# Nanobody replacements against a bacterial DUF4325 domain-containing protein

The target is a bacterial DUF4325 domain-containing protein: MIVVDKKKYKMAINETAKEVHVQVHGLIREEDAEGYMKDLQDTINKVSRREYTLVVDSTHQTPVPSKVLPQLEGAMQFYTTLGFKDILVVKPSSKIAQVQIRNVLERIVFTGKLVDKIPHSM

The starting nanobody, numbered sequentially rather than by an antibody scheme: EVQLVESGGGLVQPGGSLTLSCAASGFTISSAQLAWYRQAPGKKRELVAGIEISGETTYMDSVKGRFTISRDNAKNSVYLQMNSLRAEDTAVYYCAAFRFKGAFKIYWGQGTLVTVSS

All structures and binding outcomes here are predicted, not measured.

## Ile53Thr and Thr58Asn

Which binds more strongly, the Ile53Thr/Thr58Asn mutant or the starting design, its reference? The mutant is predicted to, and becomes the reference.

In CDR2, Asn58 keeps threonine's hydrogen bond to the backbone of target Thr81 and also rests against Gly83. Ile53 grazes target Gln41, whereas Thr53 has no steady partner. The added packing may help, but neither replacement is tested alone.

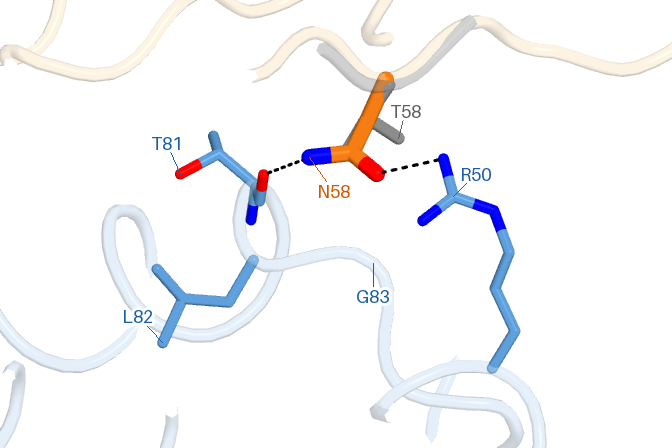
Thr58Asn, with the old side chain gray, the new one orange, and target Arg50, Thr81, Leu82 and Gly83 blue. Only one of the repeated predictions is pictured each time, with dashes for its possible hydrogen bonds; the text counts only contacts that most of the models share.

## Thr57Trp and Asn58Tyr

Would Thr57Trp with Asn58Tyr make the binder better? Probably not; predicted binding is far worse, and the reference stays.

Binder Thr57 has no steady contact, while Asn58 bonds to the target backbone. Two bulky rings may crowd this spot, but the mutant cannot be placed reliably, so its contacts are unknown.

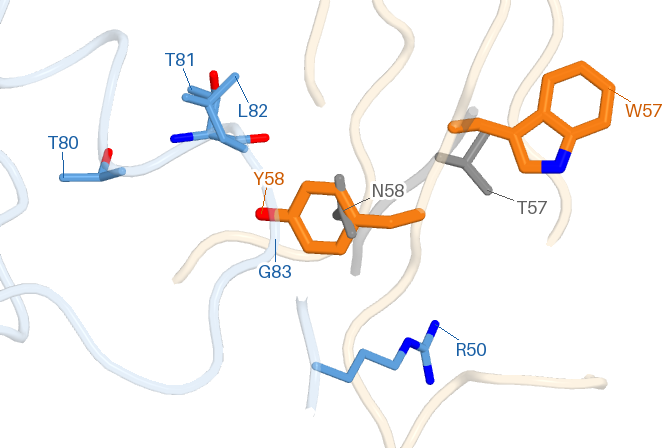
Thr57Trp and Asn58Tyr, with target Thr81, Leu82 and Gly83.

## Phe98Tyr

Does Phe98Tyr bring about stronger binding? No, predicted binding weakens sharply, so Phe98 stays.

This CDR3 ring lies against target Gln77, Phe78 and Thr81. Tyrosine adds only a hydroxyl, yet yields no dependable model of the complex, suggesting a snug site with no room or partner for that polar group.

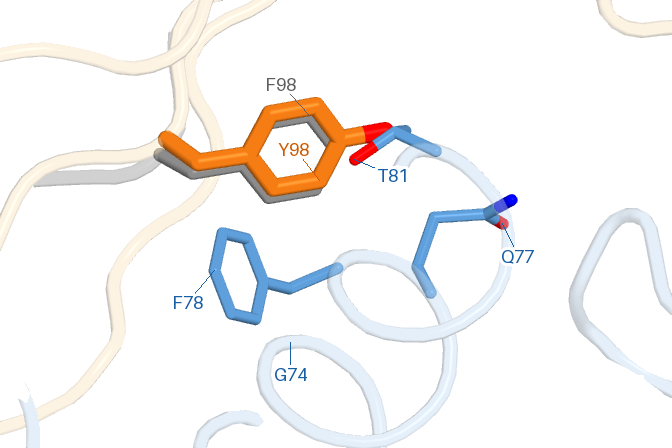
Phe98Tyr, with target Gly74, Gln77, Phe78 and Thr81.

## Ala103Arg

Does the Ala103Arg mutant bind more tightly than the reference? No, about as tightly in the prediction, and it is set aside.

In CDR3, alanine touches target Glu30, and arginine also reaches Gln71. Despite the opposite charges, no salt bridge to Glu30 appears, which may be why the longer side chain earns nothing.

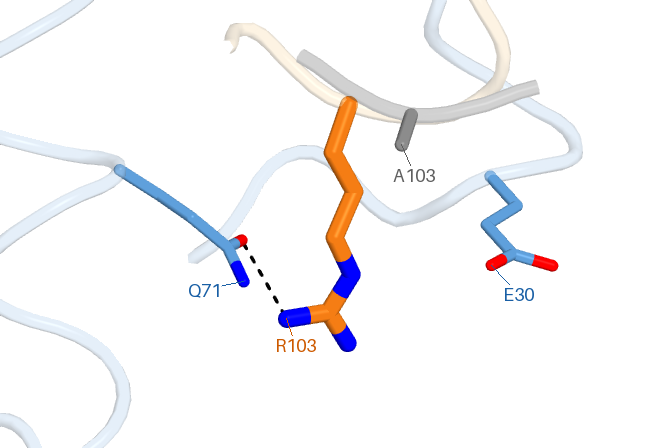
Ala103Arg, with target Glu30 and Gln71.

## Phe104Leu

Does Phe104Leu damage binding? It doesn't; computed binding is stable, and the reference stands.

Phe104, in CDR3, sits against target Met37, Gly74 and Ala75. Leucine loses Met37 but holds the others, so a smaller hydrophobic side chain seems sufficient on this helical surface.

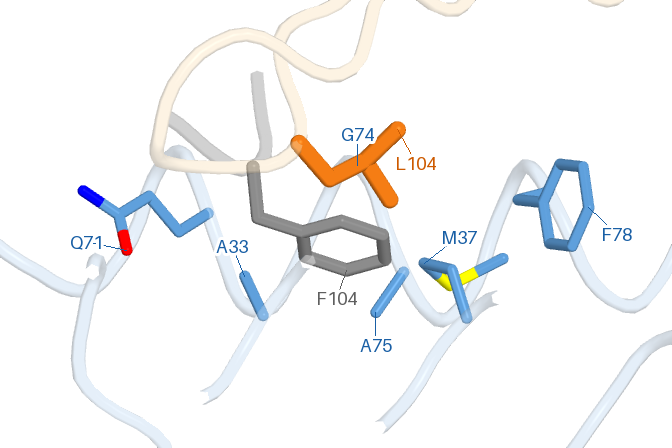
Phe104Leu, with target Met37, Gly74, Ala75 and Phe78.

## Gln33Ile, Glu56Tyr and Ile106Gln

Which binds more strongly, the Gln33Ile/Glu56Tyr/Ile106Gln mutant or the reference? Neither; they are predicted to be about equivalent, so the reference remains.

In CDR1, Ile33 keeps contact with target Phe78 but loses the hydrogen bond to Thr81. In CDR2, Tyr56 trades a salt bridge with target Arg49 for packing. In CDR3, Gln106 meets target Gly74 and Gln77 as isoleucine does. Contacts gained elsewhere, including binder Trp108 with target Gln77, may offset the losses.

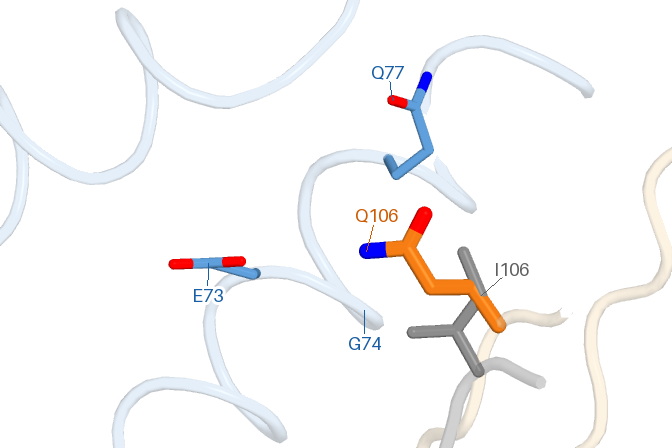
Ile106Gln, with target Glu73, Gly74 and Gln77.

## Glu56Asp and Lys101Asn

Would Glu56Asp with Lys101Asn improve the binder? Probably not; modelled binding looks unchanged, and neither is kept.

The shorter Asp56 preserves the salt bridge to target Arg49. CDR3 position 101 stays peripheral, brushing target Glu30 instead of Glu34. Binder Phe100 leaves target Phe78 and gains Ile28, Ala33 and Tyr36, apparently an even trade.

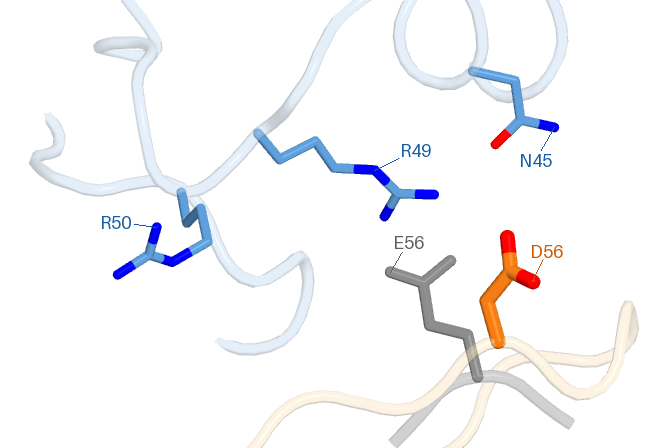
Glu56Asp, with target Asn45, Arg49 and Arg50.

## Phe104Asn

Does Phe104Asn strengthen binding? No, predicted binding is far weaker, and Phe104 is retained.

The ring's packing against target Met37, Gly74 and Ala75 gives way to glancing contact with Gln71, Gly74 and Ala75. Since leucine is tolerated, the likely problem is a small polar amide facing a largely nonpolar patch.

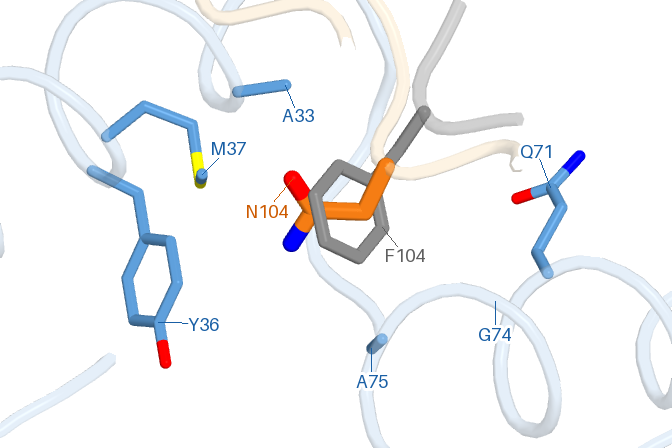
Phe104Asn, with target Met37, Gln71, Gly74 and Ala75.

## Gly102Asp

Does the Gly102Asp mutant bind more tightly than the reference? Yes, it is predicted to, and it becomes the reference.

This CDR3 glycine skims target Glu30 and Glu34. Aspartate sits near Glu30, a pairing of like charges that does not explain the gain. The benefit may come from a change in loop shape, since binder Ala103 now meets target Gln71 and binder Phe104 meets target Tyr36.

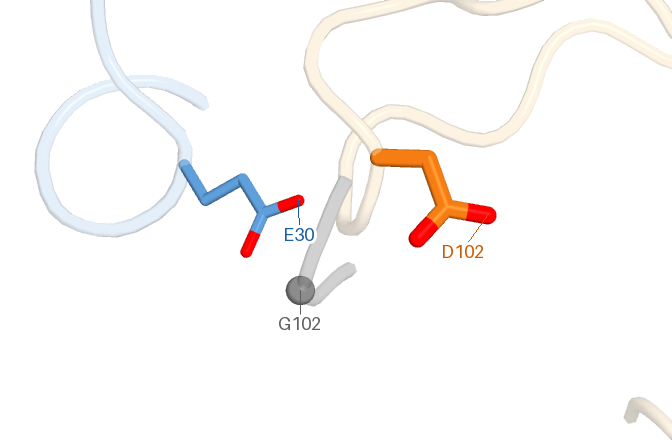
Gly102Asp and target Glu30, with the old binder laid onto the new pose.

## Ser54Asp

Does Ser54Asp harm binding? It doesn't; predicted binding improves, and the replacement is carried forward.

Ser54, in CDR2, has no lasting contact, whereas aspartate hydrogen-bonds to target Asn45, whose amide suits a carboxylate partner. Neighbouring binder Thr53 also gains a hydrogen bond to target Gln41. Together these plausibly fasten the loop to the helix.

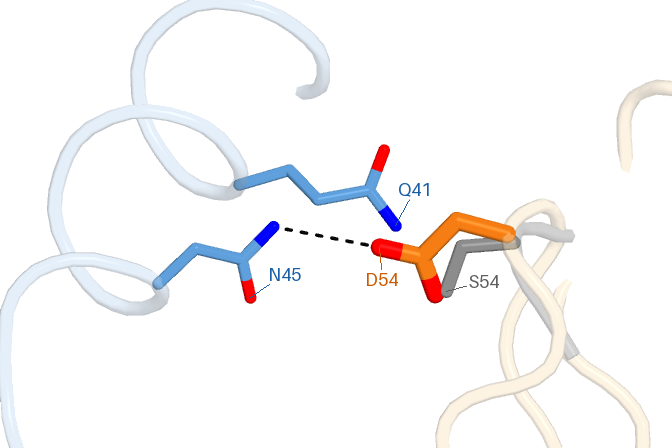
Ser54Asp, with target Gln41 and Asn45.

## Glu56Thr and Asp102Tyr

Which binds more strongly, the Glu56Thr/Asp102Tyr mutant or the reference? The reference does in the prediction, and it stays.

Binder Glu56 by now only grazes target Arg49, and threonine is similarly marginal. Tyr102 removes the like charge near target Glu30 but scarcely touches it. Binder Glu52 loses its hydrogen bond to target Gln41, which may outweigh contacts gained elsewhere.

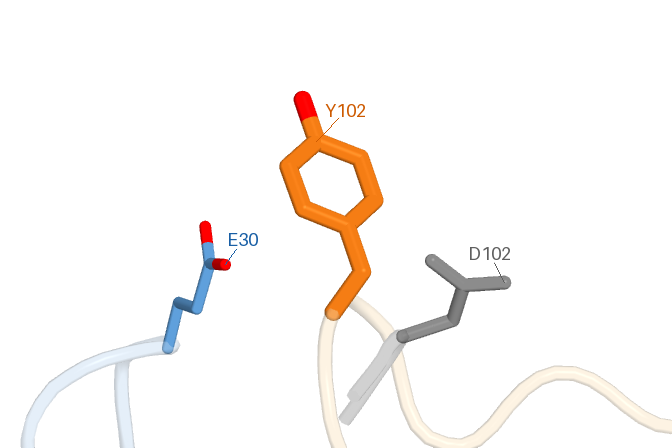
Asp102Tyr, with target Glu30.

## Asp102Val and Ala103Glu

Would Asp102Val with Ala103Glu make the binder better? Probably not; it is predicted to be far worse, and both are dropped.

Val102 merely brushes target Glu30, while Glu103 exchanges alanine's packing against Glu30 and Gln71 for a like charge near Glu30. Binder Asp54 loses target Asn45, and binder Phe104 shifts off target Phe78. Repulsion may matter more at 103 than at 102, though the replacements cannot be separated.

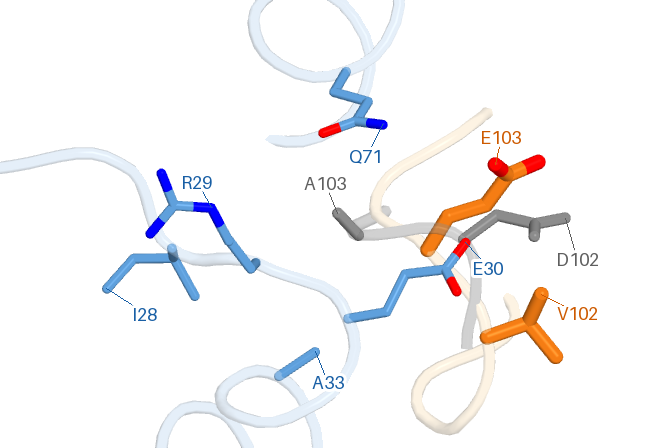
Asp102Val and Ala103Glu, with target Ile28, Glu30 and Gln71.

## Asp54Glu

Does Asp54Glu bring about stronger binding? No, computed binding weakens, so Asp54 stays.

Glutamate keeps the charge but loses the hydrogen bond to target Asn45 and finds no other steady partner. With serine also falling short, the site appears to need aspartate's particular reach.

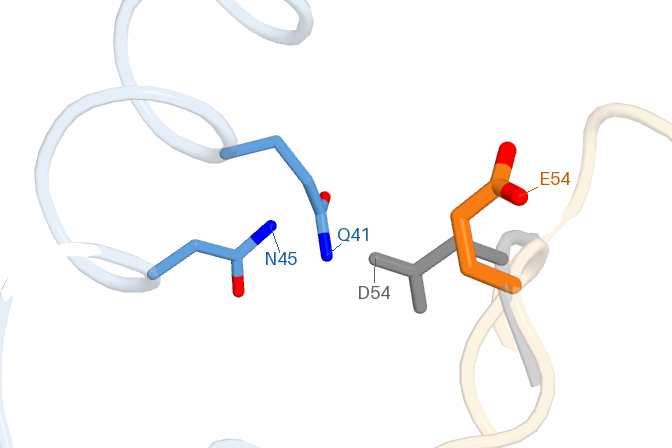
Asp54Glu, with target Gln41 and Asn45.

## Glu56Thr, Lys101Asp and Ile106Leu

Does the Glu56Thr/Lys101Asp/Ile106Leu mutant bind more tightly than the reference? Yes, according to the prediction, and all three are carried forward.

Position 56 still just grazes target Arg49. Asp101 brushes target Glu30, where lysine also brushes Glu34. Leu106 keeps target Gln77 but loses Gly74. These contacts do not explain the gain, and no single replacement can take the credit.

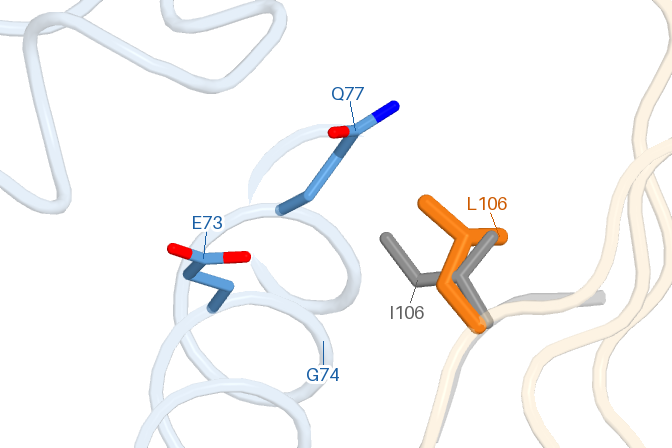
Ile106Leu, with target Glu73, Gly74 and Gln77.

## Asn58Pro

Does Asn58Pro damage binding? It does; predicted binding suffers, and Asn58 is kept.

In the reference, asparagine hydrogen-bonds to the backbone of target Thr81 and Leu82. Proline rests against Leu82 and Gly83 but cannot donate a hydrogen bond, a likely cause of the decline. Binder Glu52 also loses its bond to target Gln41.

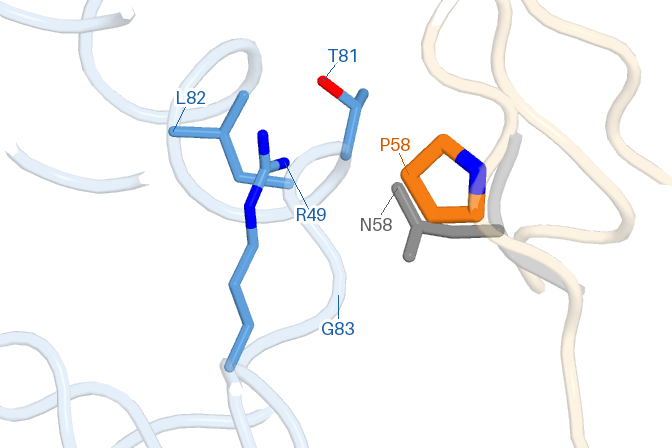
Asn58Pro, with target Arg49, Thr81, Leu82 and Gly83.

## Phe100Ile, Asp101Asn and Phe104Met

Which binds more strongly, the Phe100Ile/Asp101Asn/Phe104Met mutant or the reference? Neither; their predicted binding looks equivalent, and the reference stands.

In CDR3, Ile100 keeps target Met37 and trades Phe78 for Ala33 and Glu34, while Asn101 remains peripheral. Met104 holds target Met37, Ala75 and Phe78 but loses Tyr36. Preserved hydrophobic cover and new packing elsewhere may balance the hydrogen bonds lost by binder Gln33 and Glu52.

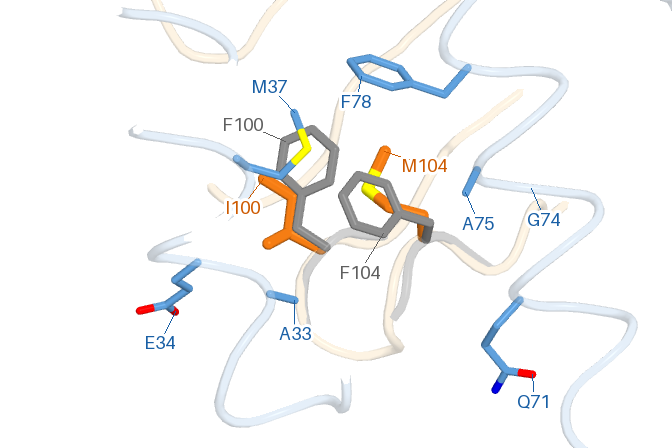
Phe100Ile and Phe104Met, with target Ala33, Met37, Ala75 and Phe78.

## What does this target want from a binder?

The best design combines Ile53Thr, Ser54Asp, Glu56Thr, Thr58Asn, Lys101Asp, Gly102Asp and Ile106Leu. It is predicted to bind far better than the start, with a confidently modelled interface.

Its sequence: EVQLVESGGGLVQPGGSLTLSCAASGFTISSAQLAWYRQAPGKKRELVAGIETDGTTNYMDSVKGRFTISRDNAKNSVYLQMNSLRAEDTAVYYCAAFRFDDAFKLYWGQGTLVTVSS

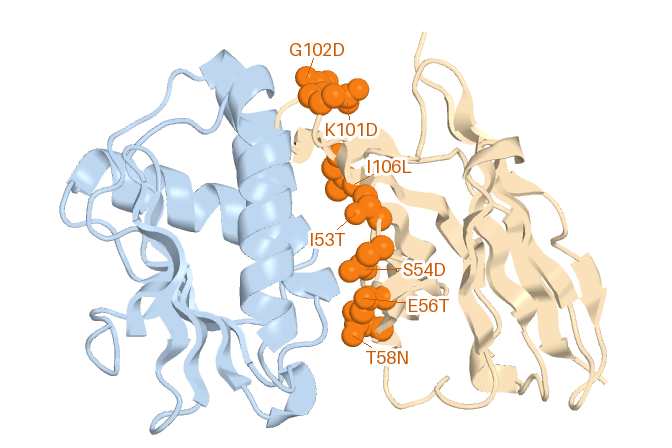
The final complex, with the target pale blue, the binder pale orange and side chains that differ from the start as orange spheres.

The predictions favor hydrophobic CDR3 side chains over the target helices around Met37, Ala75 and Phe78. Binder position 98 prefers phenylalanine to tyrosine. Position 104 accepts phenylalanine or leucine, and methionine there is tolerated in a mutant with isoleucine at 100. Aspartate is favored at 102 despite nearby target Glu30.

In CDR2, they favor well-placed polar groups: Asp54 for target Asn45, and Asn58 for the backbone of target Thr81 and Leu82. Binder Glu52 and Thr53 bond to target Gln41, with Glu52 also pairing with target Arg49. Binder positions 56 and 101 appear permissive.

They disfavor a small polar residue at 104, the longer acid at 54 and proline at 58. Three pairs, tested only as pairs, are also best avoided: Trp57 with Tyr58, Thr56 with Tyr102, and Val102 with Glu103.